Minibinder substitutions against a bacterial nucleotidyltransferase domain-containing protein

Target sequence: MTFQEIKELSVKIIHEEFAAAGISIKQIILFGSQSRGDAGPDSDWDFLVCVKDELSFPDKAIISAKIQTLLAEKLISADVIIKSEAKLNEERDNVGFITYYALKDGIAV

Starting binder, 88 residues: KKSKAEVYKEAREALMKELESGKITEEEMLKFLKAQVKELREYLKSVPDDDESGLEEFLFERFLRAVIKNIVSDGINADEIFDEIINQ

Predicted complex (target, then binder):
């Protein structure tokens, strides 16, 4: 599969699973090596999914695990990390958190 | 006798049920993962690979990563925790 095909499939699956869970997506950000263009053949895909309201830990883990295993069945190594708008705003200026890099180098998909 | 692939799949399904209960905290889940992975790896030492075991191992590891990365915000720390759990 091409870069564009993997990106489009991943975004489609993310939207489908969030819709099935009844959770609205505010934005999806592709970040990491795939967004910077320096990915190797075994590089992971990194997606940050912004939601309006904070989800409980089990709810985040369930939906992230479902999406990541669906993608893994297609041999796509992806991490799907879920953050509320409040968490993004809280973390955005802190270089110790993934949010900083996602907002710095990521692209909206 | 269950294949290695079946054991991995059942382990993933059991972890999903634990999450679906809605009662487990982040700390409790990390302890649960550590214990479950340790027991799983000990059991599987005596079970031979099969045609599907590579895929099911990959799915199980992606499941673990999803859970850990939604507990730990620091990407470097999350990778270290994953490695510690896997390499016990």
């Amino acid at each position: 599969m091409t870069f564009q095909e993997i990106k489009e499939l991943s975004v489609k699956i993310i939207h489908e699973e969030f819709a099935a869970a009844g959770i609205s997506i505010k934005q999806i950000i592709l970040f990491g090596s795939q967004s910077r263009g320096d990915a190797g053949p075994d590089s992971d895909w990194d997606f940050l999914v912004c939601v309006k309201d904070e989800l409980s830990f089990p709810d985040k883990a369930i939906i992230s695990a479902k999406i990541q295993t669906l993608l893994a069945e297609k041999l796509i190594s992806a991490d799907v990390i879920i953050k509320s708008e409040a968490k993004l705003n809280e973390e955005r200026d802190n270089v110790g958190f993934i949010t900083y890099y996602a907002l710095k180098d990521g692209i909206a998909v | 006798k269950k294949s290695k692939a079946e054991v991995y799949k059942e382990a993933r399904e059991a972890l999903m049920k634990e999450l679906e209960s809605g009662k487990i905290t982040e700390e409790e889940m990390l302890k649960f993962l550590k214990a479950q992975v340790k027991e799983l790896r000990e059991y599987l030492k005596s079970v031979p690979d099969d045609d599907e075991s590579g895929l099911e191992e990959f799915l199980f590891e992606r499941f673990l990563r999803a859970v850990i990365k939604n507990i730990v915000s620091d990407g470097i720390n999350a990778d270290e925790i994953f490695d510690e759990i896997i390499n016990q």

The site spans a target helix running through F57, A61, A65 and A72, and strand residues S77 to K83, with D44 and F97 in nearby loops. The binder lays its third helix along this surface, while its first two helices reach target F57 and I62. All structures and binding changes here are a model's predictions, not measurements. Each trial is made on the current lead, initially the starting binder, and compared with it.

Trial 1. L19->I with K69->P has a strongly negative predicted effect. In helix 1, binder L19 packs against target F57, A61 and I62, whereas isoleucine keeps only I62. In helix 3, proline gives up the lysine's contact with target I81 and salt bridge to D79, and may distort the helix. Binder R65 also loses its salt bridges. Either substitution could be responsible.

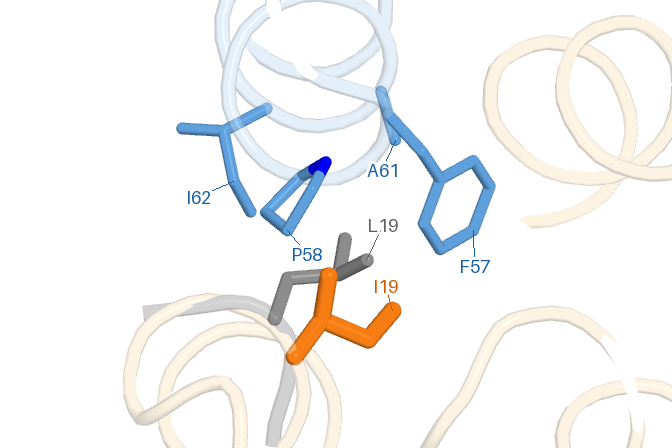
L19->I beside target F57, A61 and I62, with the old side chain gray, the new one orange and target residues blue. The close-ups each come from a single predicted structure, whose polar contacts are dashed; the text counts only contacts that most of the models share.

Trial 2. E26->L underperforms in silico. The helix 2 glutamate rests against target F57, which leucine hardly reaches, and binder L19 and V67 lose that ring too. Added hydrophobicity seems of little use if the surrounding packing loosens.

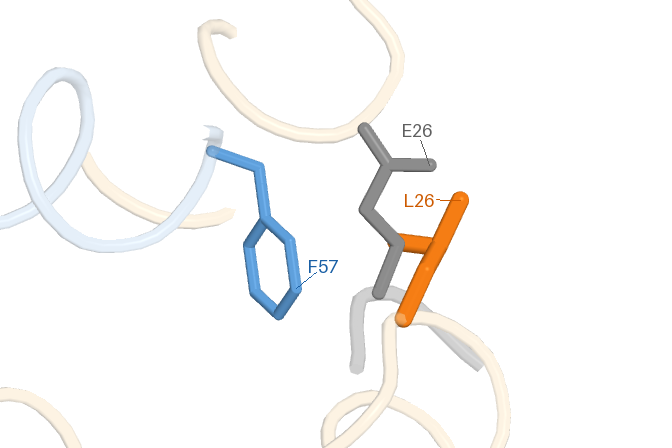
E26->L next to target F57.

Trial 3. With F63->L and R65->K, both in helix 3, the binder is much less likely to bind, by the model. Leucine retains target A65 but loses T69. Arginine bridges target D44 and D79, while the shorter lysine only grazes them. Both replacements plausibly lack reach, though their effects cannot be separated.

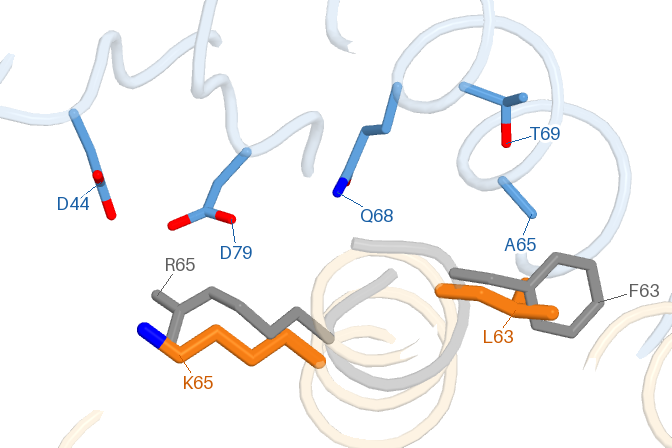
F63->L and R65->K with target D44, A65, T69 and D79.

Trial 4. L19->Y plus S73->A underperforms badly in silico. The model cannot place this binder reliably, so its contacts are unknown. Tyrosine may crowd the leucine's space by target F57, A61 and I62, and alanine removes a loop hydroxyl where serine hydrogen-bonds to target K83.

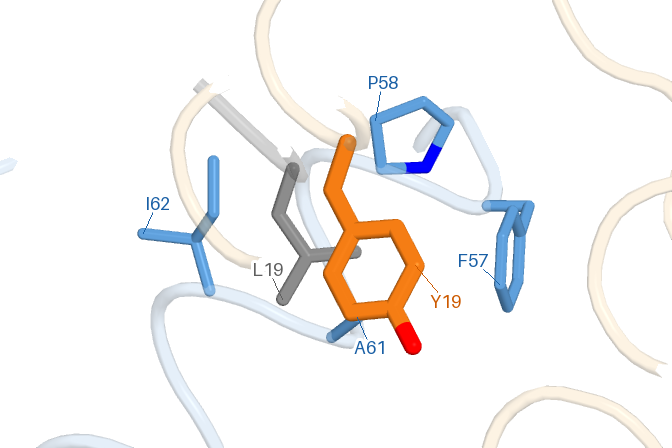
L19->Y near target F57, A61 and I62.

Trial 5. The predicted effect of L19->E with F58->W is strongly negative. Again no dependable binding arrangement emerges. Glutamate would bring charge into a nonpolar patch, and tryptophan would enlarge the helix 3 ring that lies on target A72 and S77. Either might spoil the fit.

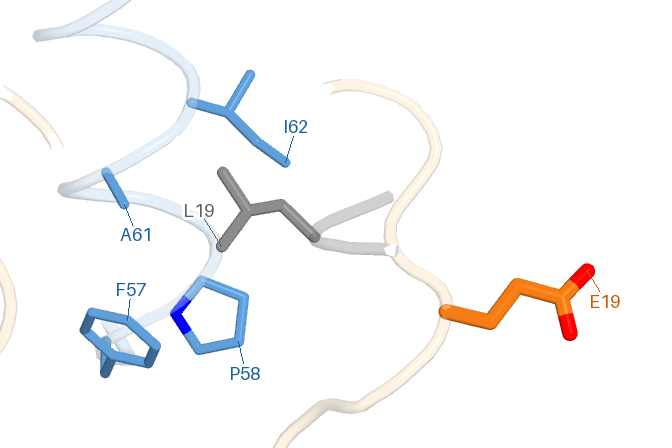
L19->E, overlaid on the earlier design's pose, with target F57, A61 and I62.

Trial 6. D74->N outperforms in silico and becomes the current lead. In the loop after helix 3, aspartate only brushes target G96. Asparagine packs against target F97 and forms a backbone-to-backbone hydrogen bond with I98. Binder I76 also gains target F97 and binder M16 gains K66, although binder R65 loses its salt bridges. A better-seated loop may explain the gain, but the backbone bond does not itself require an asparagine side chain.

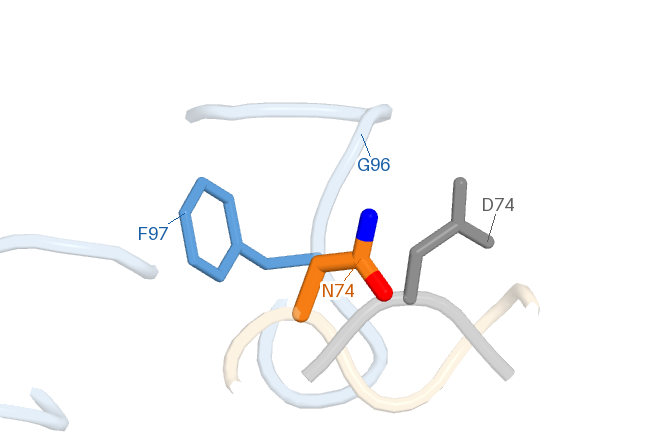
D74->N beside target G96 and F97.

Trial 7. I71->Y makes the binder far less likely to bind, by the model. Both versions of this helix 3 residue touch target F57, but with tyrosine, binder L19 and N70 no longer do. Binder N70 gains hydrogen bonds to the backbone of target V80 and I82, evidently without compensating. The larger ring probably displaces its neighbours around F57.

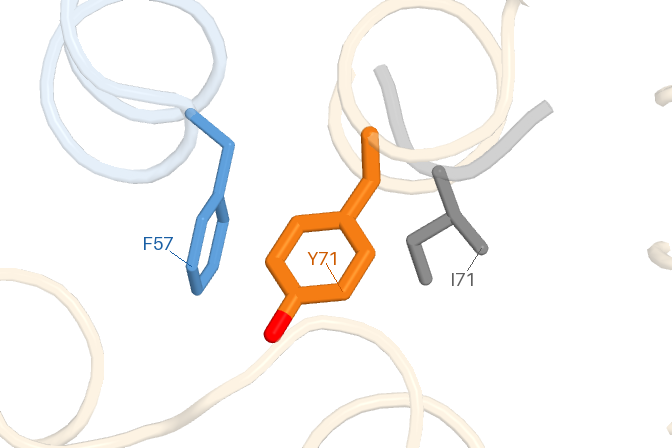
I71->Y against target F57.

Trial 8. For G75->L, the predicted effect is negative. Leucine packs onto target I98, which the loop glycine scarcely meets, and binder R65 recovers its salt bridges. However, backbone hydrogen bonds from binder S73 to target K83 and binder N74 to target I98 disappear. This side chain seems to gain its contact at the cost of the loop's alignment.

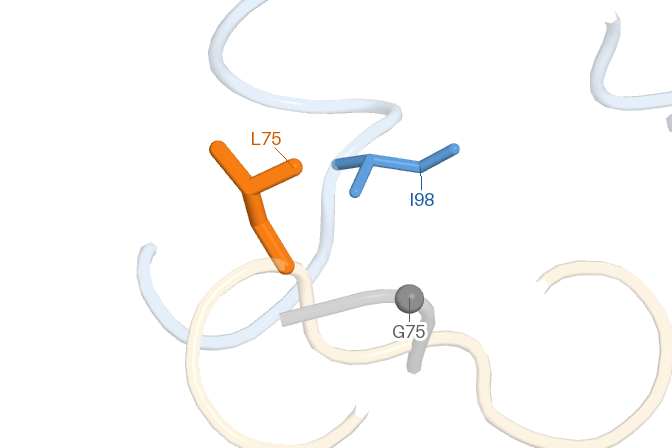
G75->L beside target I98.

Trial 9. R62->Q with N70->Q is more likely to bind, by the model, and this variant takes over as the current lead. Both lie in helix 3. Q62 keeps the arginine's contacts with target Q68, A72 and S77, but drops the D79 salt bridge and the hydrogen bond to the A78 backbone. Q70 retains target F57, K60, A61 and the S64 hydrogen bond, and adds S64 packing and a hydrogen bond to the V80 backbone. Binder R65 again pairs with target D44 and D79, perhaps because a competing arginine is gone. The credit belongs to the pair.

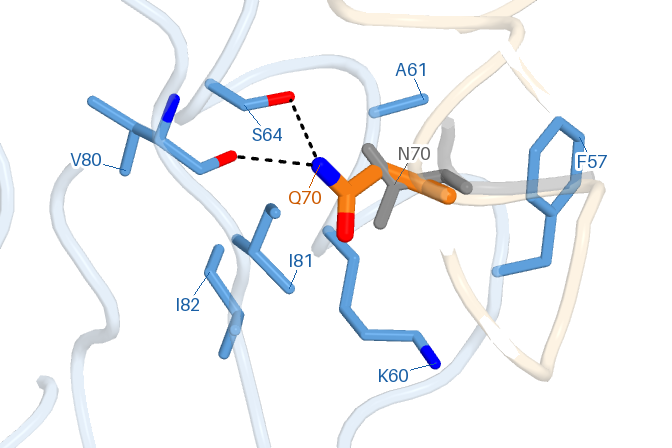
N70->Q among target F57, K60, A61, S64 and V80.

Trial 10. K1->M has a neutral predicted effect and is not kept. Neither residue at the binder's N-terminus makes a lasting contact with the target.

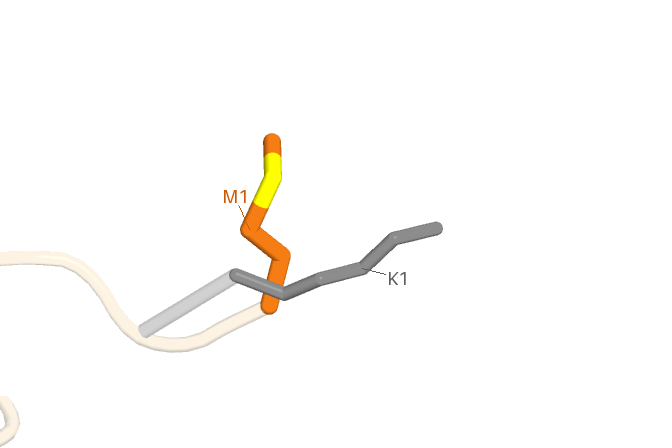
K1->M, with no target residue close enough to draw.

Trial 11. Reverting N74->D performs about equally in silico, and the current lead keeps N74. Aspartate now makes the same packing with target F97 and backbone bond with I98. In this background the loop apparently seats with either residue, so charge removal is no general explanation for trial 6.

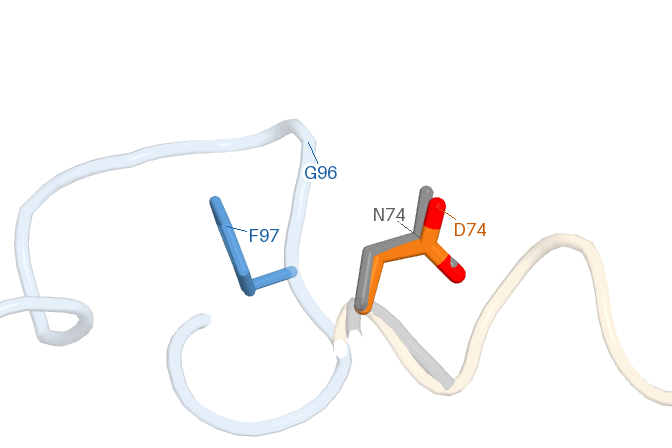
N74->D by target G96 and F97.

Trial 12. L19->I, this time alone, is less likely to bind, by the model. Isoleucine again holds target I62 but loses F57 and A61, and binder M16, F63 and V67 also shed contacts. The isomers differ only in branching, which suggests that leucine's shape matters for spanning this patch.

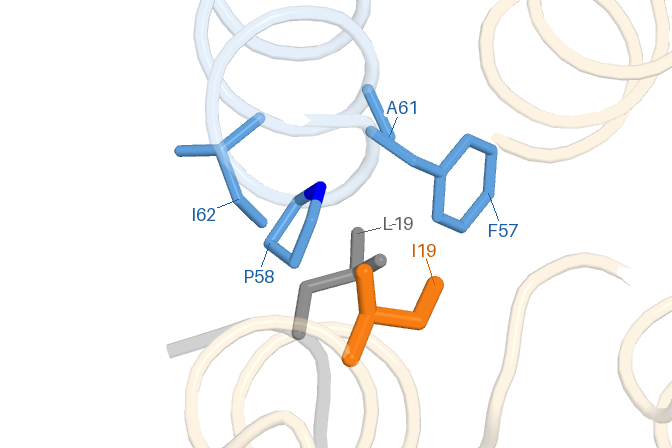
L19->I with target F57, A61 and I62.

Trial 13. I76->L leaves predicted binding essentially unchanged and is not adopted. Both loop residues pack against target F97, I98 and Y101, with leucine adding G96. This hydrophobic patch appears to accept either branching pattern.

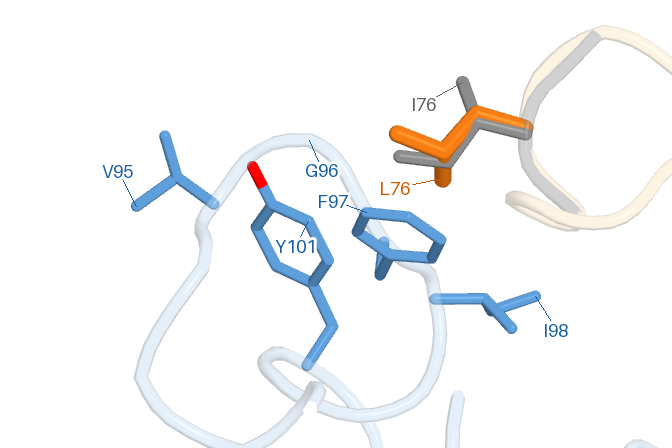
I76->L among target G96, F97, I98 and Y101.

Trial 14. E26->P with Q70->N roughly matches the current lead in silico, so the lead stays. Proline preserves the contact with target F57, suggesting that binder position 26 need not be charged. Asparagine keeps the hydrogen bond to target S64 but loses the one to the V80 backbone. That bond looks dispensable, hinting that R62->Q mattered in trial 9, although proline could be masking a loss.

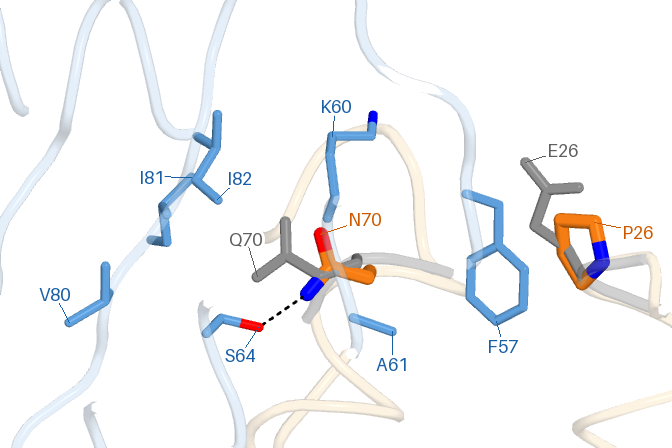
E26->P and Q70->N with target F57, K60, S64 and V80.

Trial 15. F58->M together with A66->H has a severely negative predicted effect. No trustworthy complex is obtained. In the current lead, binder F58 covers target A72, L75 and S77, and the small A66 sits mid-helix against target S64, A65 and Q68. Histidine may be too large there, and methionine may replace the flat ring poorly.

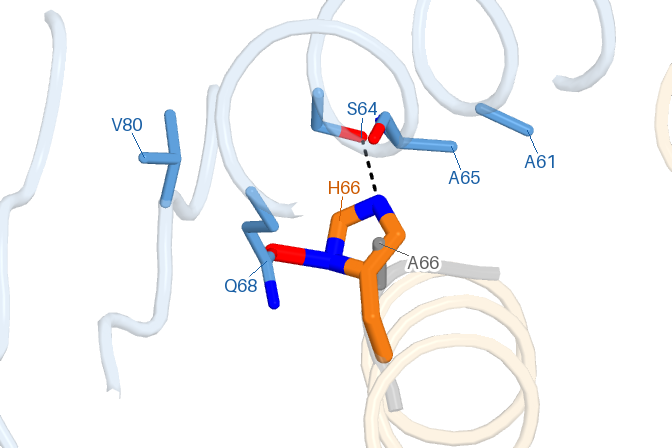
A66->H facing target S64, A65 and Q68.

Trial 16. With K69->H and G75->T, the binder is about as likely to bind, by the model, and neither is carried forward. Histidine packs on target D79 and I81 as lysine does, but without the salt bridge. Threonine reaches target I98 without the loss of loop hydrogen bonds seen with leucine. Both seem tolerated, unless their effects cancel.

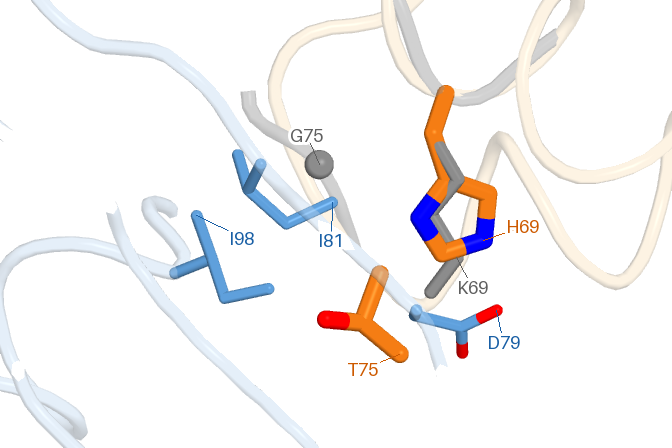
K69->H and G75->T with target D79, I81 and I98.

Trial 17. The predicted effect of L55->K is negligible, leaving the current lead in place. This helix 3 leucine only skims target A72 and L75, and lysine has no stable contact, so there is probably little to lose.

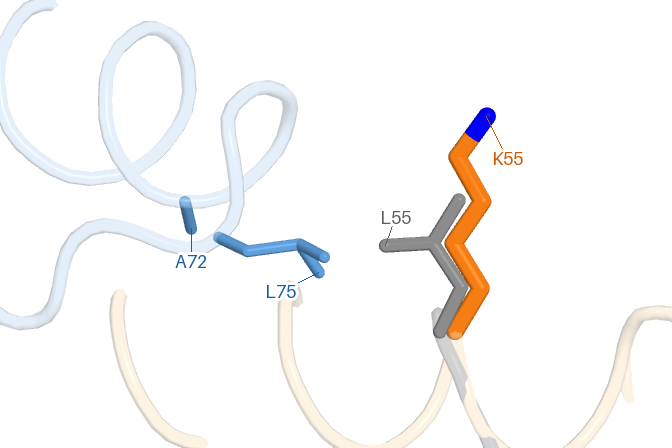
L55->K near target A72 and L75.

Trial 18. F63->E underperforms sharply in silico. The model finds no convincing placement for the binder. Phenylalanine lies across target A65 and T69, and glutamate would trade that broad nonpolar contact for a charge that is probably costly to bury.

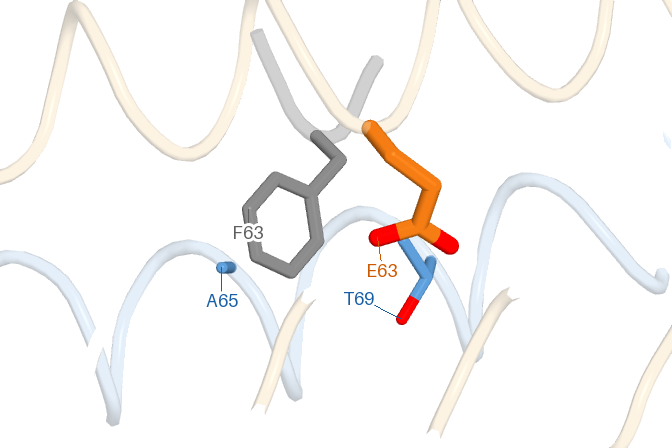
F63->E, superimposed on the earlier design's pose, with target A65 and T69.

The best design overall comes from trial 9 and carries R62->Q, N70->Q and D74->N. It outperforms the starting binder in silico, with a confidently predicted interface.

Final sequence: KKSKAEVYKEAREALMKELESGKITEEEMLKFLKAQVKELREYLKSVPDDDESGLEEFLFEQFLRAVIKQIVSNGINADEIFDEIINQ

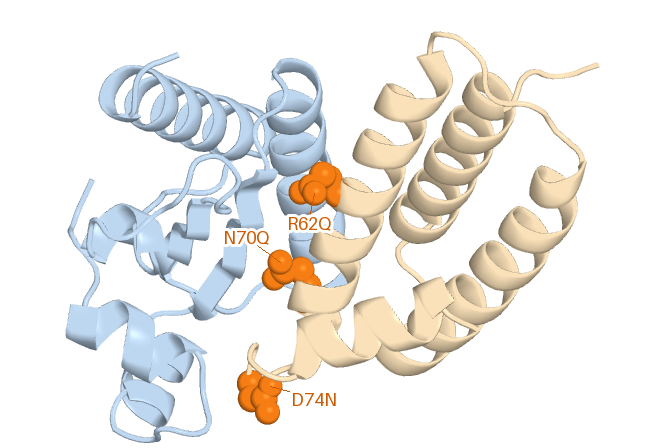
The final complex, with the target pale blue, the binder pale orange and side chains that differ from the start as orange spheres.

The predictions favor a closely fitted nonpolar core: binder L19 and I71 around target F57, and binder F63 across target A65 and T69. They also favor keeping binder F58 aromatic and A66 small, though these change only in paired trials. On the polar side, the preferred arrangement has binder Q62 at target Q68 and S77, R65 reaching target D44 and D79, and an amide at binder position 70 bonding to target S64. The binder loop does best with its backbone bonded to target K83 and I98, and isoleucine or leucine at 76 against target F97, I98 and Y101. The model disfavors altered branching at binder position 19, tyrosine at 71, glutamate at 63 and leucine at 26 or 75. An added contact seems worthwhile only when the neighbouring ones survive.